The target is a bacterial protein of the CDP-alcohol phosphatidyltransferase family. Its binding site is made of helices and loops, where aromatic residues and leucines lie among charged side chains.

Target sequence: MAELNTEEKLAHESAILKSDIKTWWVIGVLEKLEALFFRFRIQPDHVTWAATLLVIPCGYLLATGHFLAAGWLNIFIGSLDILDGKLARALNVDSKRGELLDAVLDRYQDFFILVGLLYFFQDHWIQWVIVITMGASGWISYIKAKAELVGANLKRVGMMQRPERFFTLSAGLMIDGIVELSLLPFESLAHWPNHIVLKTVLVFLAIMTNWTAFERFRHSLRQLS

The starting binder is a nanobody: EVQLVESGGGLVQPGGSLRLSCAASGGTFSISAYGWFRQAPGKEREFVAAIGVLYGRTAYADSVKGRFTISADNSKNTAYLQMNSLKPEDTAVYYCAKIFDREVDDWGQGTLVTVSS

In silico complex, binder last:
Amino acid sequence: MAELNTEEKLAHESAILKSDIKTWWVIGVLEKLEALFFRFRIQPDHVTWAATLLVIPCGYLLATGHFLAAGWLNIFIGSLDILDGKLARALNVDSKRGELLDAVLDRYQDFFILVGLLYFFQDHWIQWVIVITMGASGWISYIKAKAELVGANLKRVGMMQRPERFFTLSAGLMIDGIVELSLLPFESLAHWPNHIVLKTVLVFLAIMTNWTAFERFRHSLRQLS
Amino acid sequence: EVQLVESGGGLVQPGGSLRLSCAASGGTFSISAYGWFRQAPGKEREFVAAIGVLYGRTAYADSVKGRFTISADNSKNTAYLQMNSLKPEDTAVYYCAKIFDREVDDWGQGTLVTVSS
């Protein structure tokens, strides 16, 4: 029953959460953590706040260049966000108050994670790519909220929803960290790690996040005309 | 901006040993790679050694492999260059550098090392 409901829920979210790999992660791994949380009667709001507070050490790891550790912590933070929704439905405590809390804290999580990366890449051209991504991430949410207030429906509009952006960044962090760990002592400066994987992912995110904001804006205007 | 201060230079006899230090302030030592470069009179500045503090990776110029050892101490924000078996051709001004993205971001002022009898 819980396994079927989880798969049904994932099918209604985003394309990346529909994958067999993410379904395995949610069903196989997160169910054990959910059972533990039920055993200790942990409330959904506690999980939401815990995930947000973990962004502080995640931001620190990003600022100091510990990208593999930050990538794993980021996956854990995202898993806690999935769990808080599952716990709220399981405990029948879904509310508009909780919905608002989740939405606001998600904005803070997104912002401070990118601030950590911004600090690491300060005085490098990629800093402006990060700033552009921060702006677009906020616009995506703002456009949806404002458009729905004035009568447009933006359900599932846009290619890069928050789960896709989150997974893409986490994968980029982990792959970049693995590449750095896999490189043996370098013979010269020219082979020194330059974070090409992470830079590529950040440029990709900037382009696609801004495109998603544009898609939502255009779709809203067409609905209201 | 990072401030880099070298120390430990001086006069030493051929075959002797010397340990250079590079103290960093105004930034975090743990998120940077530090390197040593040297410039002999009339020559261009050349790479000597570098260390990535996060994973301890090192790189050395061929001319100093086996004789020089670079290390770092995160608690003191300091990088060290242990120079053993010094030769007269090692005579140069040694510069500490902060390396990011395969480029030098900041240079120290330099410390003179003279190897002669």
């Amino acid at each position: 029953m819980a396994e079927l409901n989880t798969e049904e829920k994932l099918a209604h979210e985003s394309a990346i959460l529909k994958s067999d790999i993410k379904t395995w992660w949610v069903i196989g791994v997160l169910e054990k953590l959910e059972a533990l949380f039920f055993r200790f009667r942990i409330q959904p709001d506690h999980v939401t706040w815990a995930a947000t507070l973990l962004v502080i050490p995640c931001g620190y790891l990003l600022a100091t260049g510990h990208f593999l550790a930050a990538g794993w912590l980021n996956i854990f933070i995202g898993s806690l966000d999935i769990l808080d929704g599952k716990l709220a439905r399981a405990l029948n405590v879904d509310s508009k108050r909780g919905e608002l809390l989740d939405a606001v804290l998600d904005r803070y999580q997104d912002f401070f994670i990118l601030v950590g990366l911004l600090y690491f890449f300060q005085d490098h051209w990629i800093q402006w790519v990060i700033v552009i991504t921060m702006g677009a991430s906020g616009w995506i949410s703002y456009i949806k909220a404002k458009a729905e207030l004035v009568g447009a429906n933006l359900k599932r509009v846009g290619m890069m929803q928050r789960p896709e952006r989150f997974f893409t960044l986490s994968a980029g962090l982990m792959i970049d960290g693995i590449v750095e760990l896999s490189l043996l002592p370098f013979e010269s400066l020219a082979h020194w790690p330059n974070h090409i994987v992470l830079k590529t992912v950040l440029v990709f995110l900037a382009i696609m996040t801004n495109w998603t904001a544009f898609e939502r804006f255009r779709h809203s205007l067409r609905q209201l005309s | 901006e990072v401030q880099l201060v070298e120390s430990g230079g001086g006069l030493v006899q051929p075959g002797g040993s010397l340990r250079l230090s590079c103290a960093a302030s105004g930034g975090t030592f743990s998120i940077s790679a530090y390197g040593w470069f040297r410039q002999a009179p009339g020559k261009e500045r050349e790479f000597v050694a570098a260390i990535g503090v996060l994973y301890g990776r090192t790189a050395y110029a061929d001319s100093v492999k086996g004789r020089f050892t670079i290390s770092a101490d995160n608690s003191k924000n300091t990088a060290y260059l242990q120079m053993n078996s010094l030769k007269p051709e090692d005579t140069a001004v040694y510069y500490c550098a902060k390396i990011f993205d395969r480029e030098v971001d900041d240079w120290g002022q330099g410390t003179l090392v003279t190897v002669s009898s």

Numbering is sequential along each chain and follows no antibody scheme. None of these binders has been made or assayed, and all structures and outcomes are predictions. Each round edits the template, the best design so far.

Round 1 changes isoleucine 51 to valine and leucine 54 to valine in CDR2, and arginine 102 to alanine in CDR3. Together, these edits are expected to help. Val54 adds the target's Gly65 to an existing contact with His66, while position 51 stays peripheral. Ala102 gives up arginine's hydrogen bonds to the target backbone at Ala190 and Trp192, but the binder's Phe47 now meets target Leu189. New packing may outweigh the lost bonds. This design becomes the template.

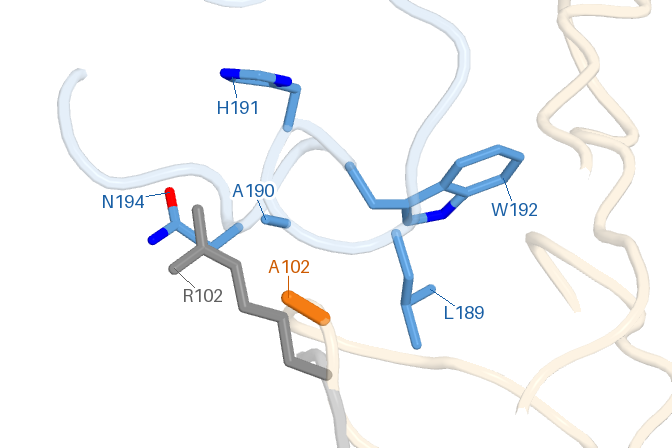
Arginine 102 (gray) to alanine (orange), with target residues including Leu189, Ala190 and Trp192 in blue. Only one of the repeated predictions is pictured each time, with dashes for its possible hydrogen bonds; the text counts only contacts that most of the models share.

In round 2, tyrosine 55 to isoleucine and threonine 58 to leucine, both in CDR2, are computed to be about neutral. Position 55 trades the target's Glu180 and Leu181 for Leu184, and Leu58 reaches target Glu187. Gains and losses appear to cancel, and the template stays.

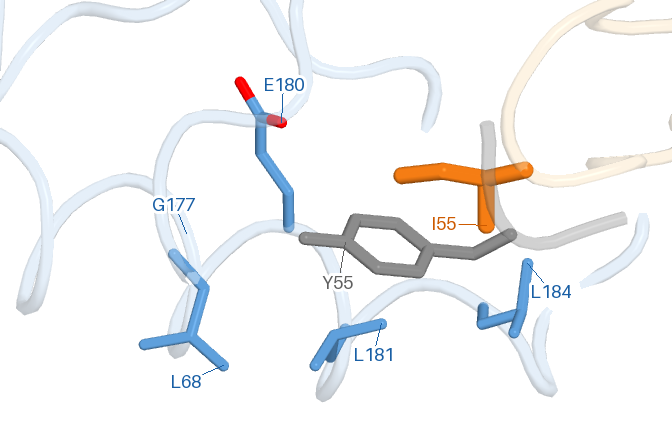
Tyrosine 55 to isoleucine, near the target's Glu180, Leu181 and Leu184.

Round 3 pairs glycine 52 to glutamate in CDR2 with aspartate 101 to serine in CDR3, and is inferior by the score. The variant cannot be placed reliably on the target. Serine cannot keep Asp101's salt bridge to target Lys199, and glutamate may crowd target Trp192, so either edit could be responsible.

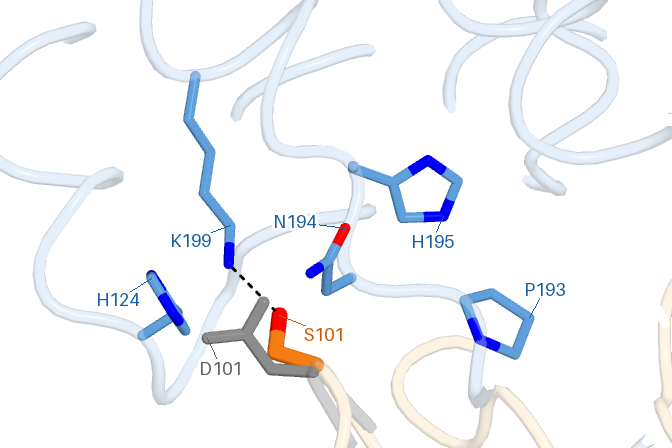
Aspartate 101 to serine, with the target's Asn194 and Lys199.

Round 4 tries phenylalanine 100 to tryptophan and alanine 102 to proline, a CDR3 pair that is expected to hurt. No dependable binding mode emerges. The template's Phe100 rests against the target's Phe120, Phe121 and His124, where a larger ring may not fit, and proline may distort the binder's loop.

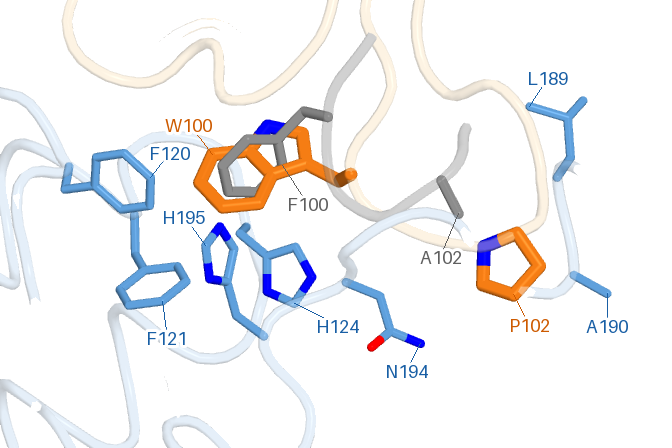
Phenylalanine 100 to tryptophan and alanine 102 to proline, beside target Phe120, Phe121, His124 and Leu189.

Glycine 52 to serine, arginine 57 to histidine and phenylalanine 100 to valine make up round 5, which is computed to be unfavorable. Ser52 gains packing against target Trp192, but His57, also in CDR2, loses arginine's hydrogen bond to the backbone of target Leu183. Val100 only grazes target His124, apparently too short to fill the ring's place. The binder shifts, drawing CDR1 onto the target's Phe120 and Phe121 and pulling Val54 off its contacts.

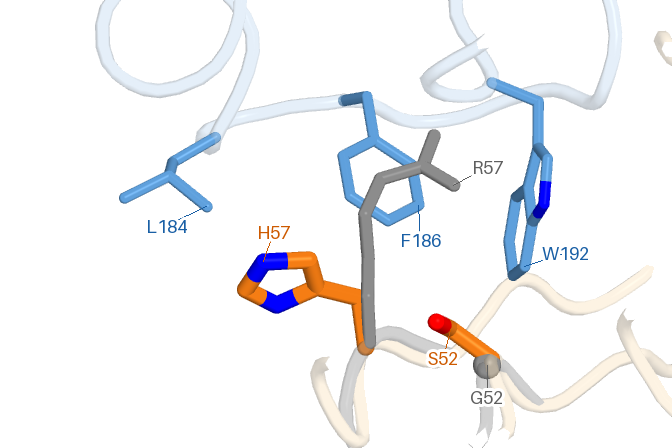
Arginine 57 to histidine and glycine 52 to serine near target Leu184, Phe186 and Trp192, with the old binder overlaid on the new pose.

Round 6 changes phenylalanine 29 to isoleucine, valine 54 to phenylalanine and arginine 57 to lysine. The result is far inferior by the score, and its placement is uncertain. In the template, Phe29 of CDR1 lies against the target's Tyr60, Thr64 and Tyr119. Losing that ring is one plausible cause, and extra bulk against target Gly65 and His66 is another.

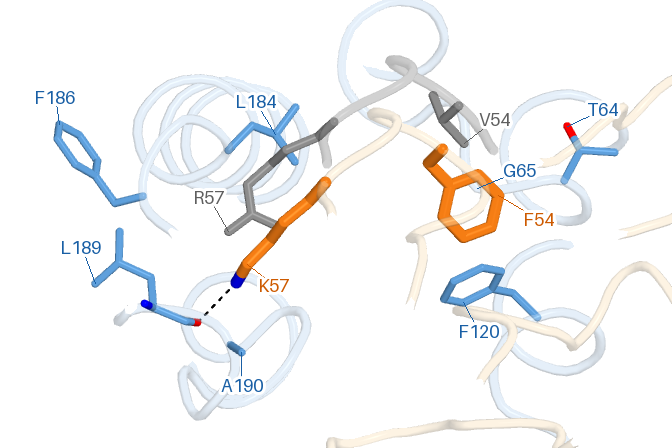
Arginine 57 to lysine and valine 54 to phenylalanine, with target Thr64, Gly65, Leu184 and Phe186.

Round 7 makes two edits, arginine 57 to leucine and phenylalanine 100 to tyrosine, and is computed to be favorable. Leu57 exchanges the hydrogen bond to target Leu183 for packing across Leu183, Leu184, Trp192 and Pro193, a nonpolar patch that should suit an uncharged side chain. Tyr100 keeps a ring against the target's Phe121 and His124 and adds a hydrogen bond to Lys199. Both edits enter the template, though their contributions cannot be separated.

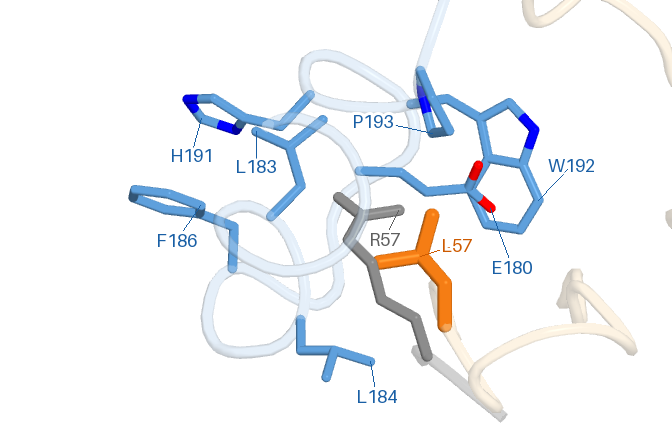
Arginine 57 to leucine, among the target's Leu183, Leu184, Trp192 and Pro193.

In round 8, valine 51 to tryptophan, glycine 52 to aspartate and leucine 57 to phenylalanine are expected to hurt badly. The model finds no convincing complex. All three positions lie near target Trp192, so two large rings and a charge may be more than this nonpolar patch can accommodate.

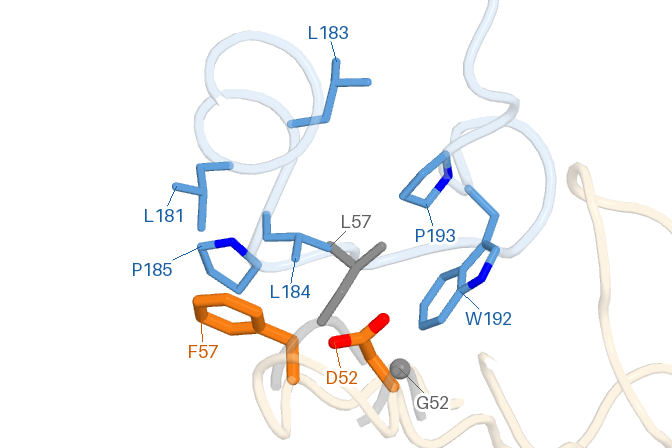
Leucine 57 to phenylalanine and glycine 52 to aspartate, near target Leu183, Leu184 and Trp192.

Round 9 restores two starting residues, changing valine 54 to leucine and alanine 102 to arginine. The pair is computed to be strongly unfavorable and yields no trustworthy placement. Longer side chains may disturb the fit of Val54 against target Gly65 and His66, or of Ala102 against target Leu189. The starting design accommodates both, so their effect probably depends on the surrounding residues.

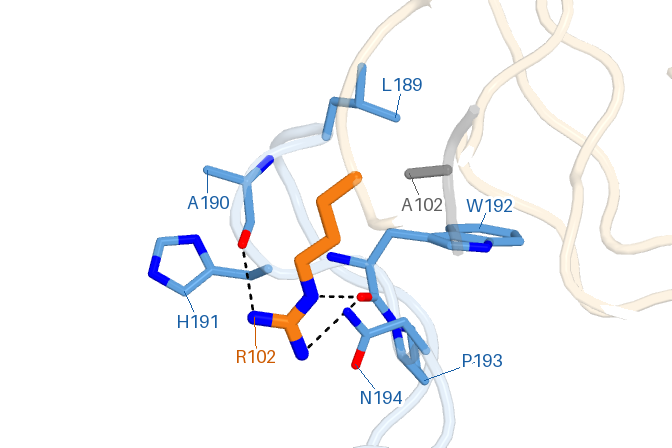
Alanine 102 to arginine, beside the target's Leu189, Ala190 and Trp192.

Round 10 combines serine 32 to proline in CDR1 with valine 51 to isoleucine, and is superior by the score. Pro32 settles against target Phe120, which serine only brushes, and the binder's Tyr100 gains contact with the same ring. Ile51, like valine, scarcely reaches target Trp192. The contacts suggest a benefit from proline's nonpolar ring, but no variant isolates it. Both edits are carried forward.

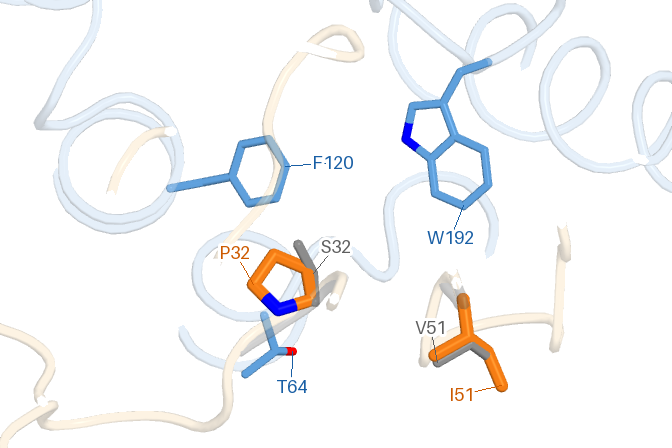
Serine 32 to proline and valine 51 to isoleucine, with target Thr64, Phe120 and Trp192.

Round 11 introduces phenylalanine 29 to tyrosine, glycine 52 to serine and aspartate 101 to tyrosine. The set is expected to hurt severely, and no reliable complex is modelled. Tyr101 cannot form the salt bridge to target Lys199, while the added hydroxyl at position 29 may fit poorly among the target's Tyr60, Ala63, Thr64 and Tyr119.

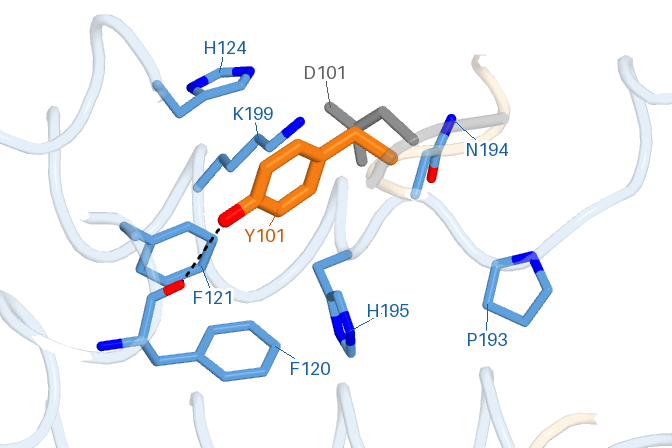
Aspartate 101 to tyrosine, near the target's His124, Asn194 and Lys199.

With serine 30 to isoleucine in CDR1 and isoleucine 99 to glycine in CDR3, round 12 is far inferior by the score. Its binding mode is unresolved. Ser30 and Ile99 only skim target Thr64 and Trp192, respectively, so the contacts do not explain the loss.

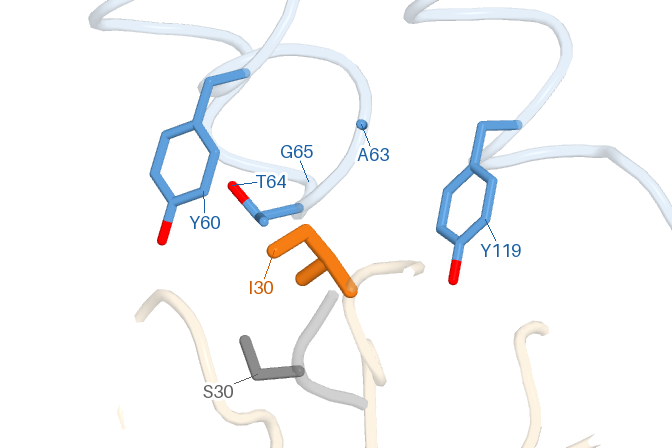
Serine 30 to isoleucine near target Thr64 and Tyr119, with the variant overlaid on the template's pose.

Round 13 changes glycine 27 to isoleucine in CDR1 and glycine 52 to valine, which is computed to be very unfavorable. Placement is again doubtful. The two glycines make little contact with their target neighbors, Tyr119 and Trp192, but may allow backbone shapes or a close approach that branched side chains prevent.

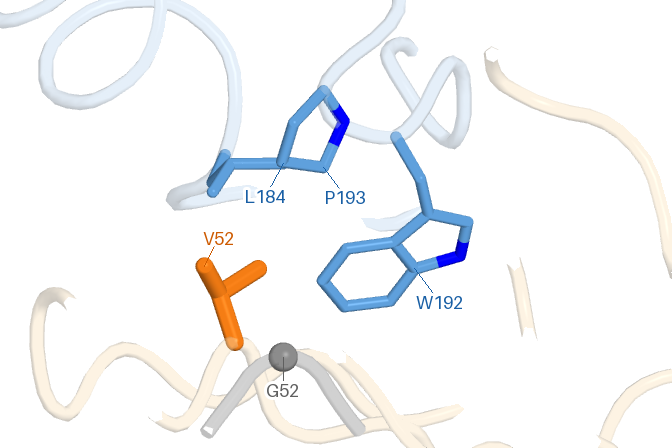
Glycine 52 to valine, beside the target's Leu184, Trp192 and Pro193.

Tyrosine 55 to arginine, aspartate 101 to asparagine and aspartate 105 to asparagine follow in round 14, and are expected to hurt greatly. No credible complex results. Neutralizing Asp105 in CDR3 should ease repulsion from target Asp123. Any such benefit seems outweighed by losing the salt bridge to target Lys199, the ring against target Glu180 and Leu181, or both.

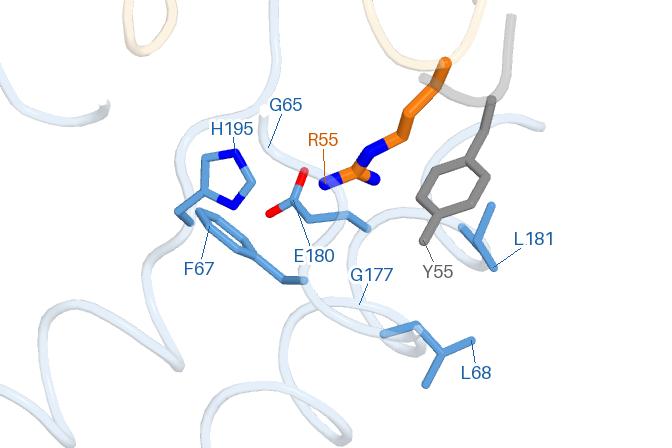
Tyrosine 55 to arginine, with the target's Leu68, Glu180 and Leu181.

Round 15 changes phenylalanine 29 to leucine, valine 54 to isoleucine and leucine 57 to isoleucine. By the score, the variant is far inferior. Ile54 keeps valine's partners, but Leu29 loses target Ala63, and Ile57 trades the target's Leu183 and Pro193 for Glu180. The binder's Thr28 also loses its packing and backbone hydrogen bond with target Tyr119. All three edits preserve nonpolar character, which suggests that shape matters too.

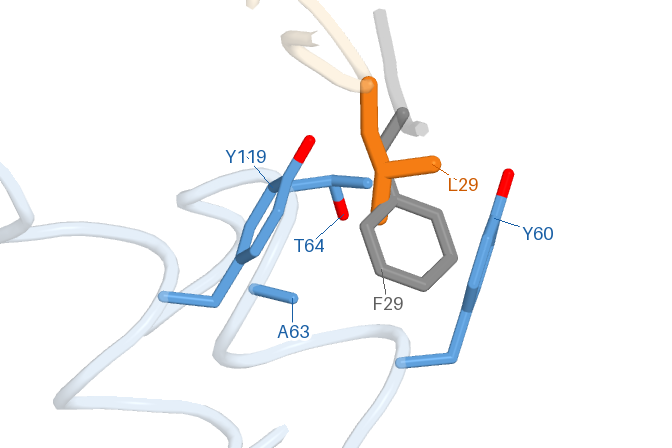
Phenylalanine 29 to leucine, among the target's Tyr60, Ala63, Thr64 and Tyr119.

The best design is the template from round 10, which differs from the start by Pro32, Val54, Leu57, Tyr100 and Ala102. It is far superior to the start by the score, although its interface is predicted with only moderate confidence.

Final sequence: EVQLVESGGGLVQPGGSLRLSCAASGGTFSIPAYGWFRQAPGKEREFVAAIGVVYGLTAYADSVKGRFTISADNSKNTAYLQMNSLKPEDTAVYYCAKIYDAEVDDWGQGTLVTVSS

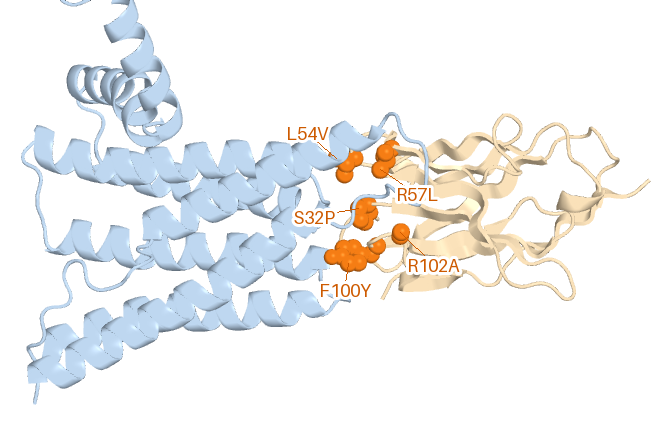
The final complex, with the target in pale blue, the binder in pale orange and side chains that differ from the start as orange spheres.

Against this target, the predictions favor closely fitted nonpolar packing from all three binder loops. In CDR1, that means phenylalanine at 29 against the target's Tyr60 and Tyr119, and proline at 32 against its Phe120. CDR2 does best with a compact valine at 54 beside target Gly65 and His66, and leucine at 57 on the patch around target Trp192. In CDR3, the preference is for a tyrosine-sized ring at 100, a negative charge at 101 facing target Lys199, and a small residue at 102. The predictions discourage replacing Gly52, removing the charge at 101, enlarging 54 or 102, and reshaping Phe29 or Leu57, though each caution rests on edits made in combination.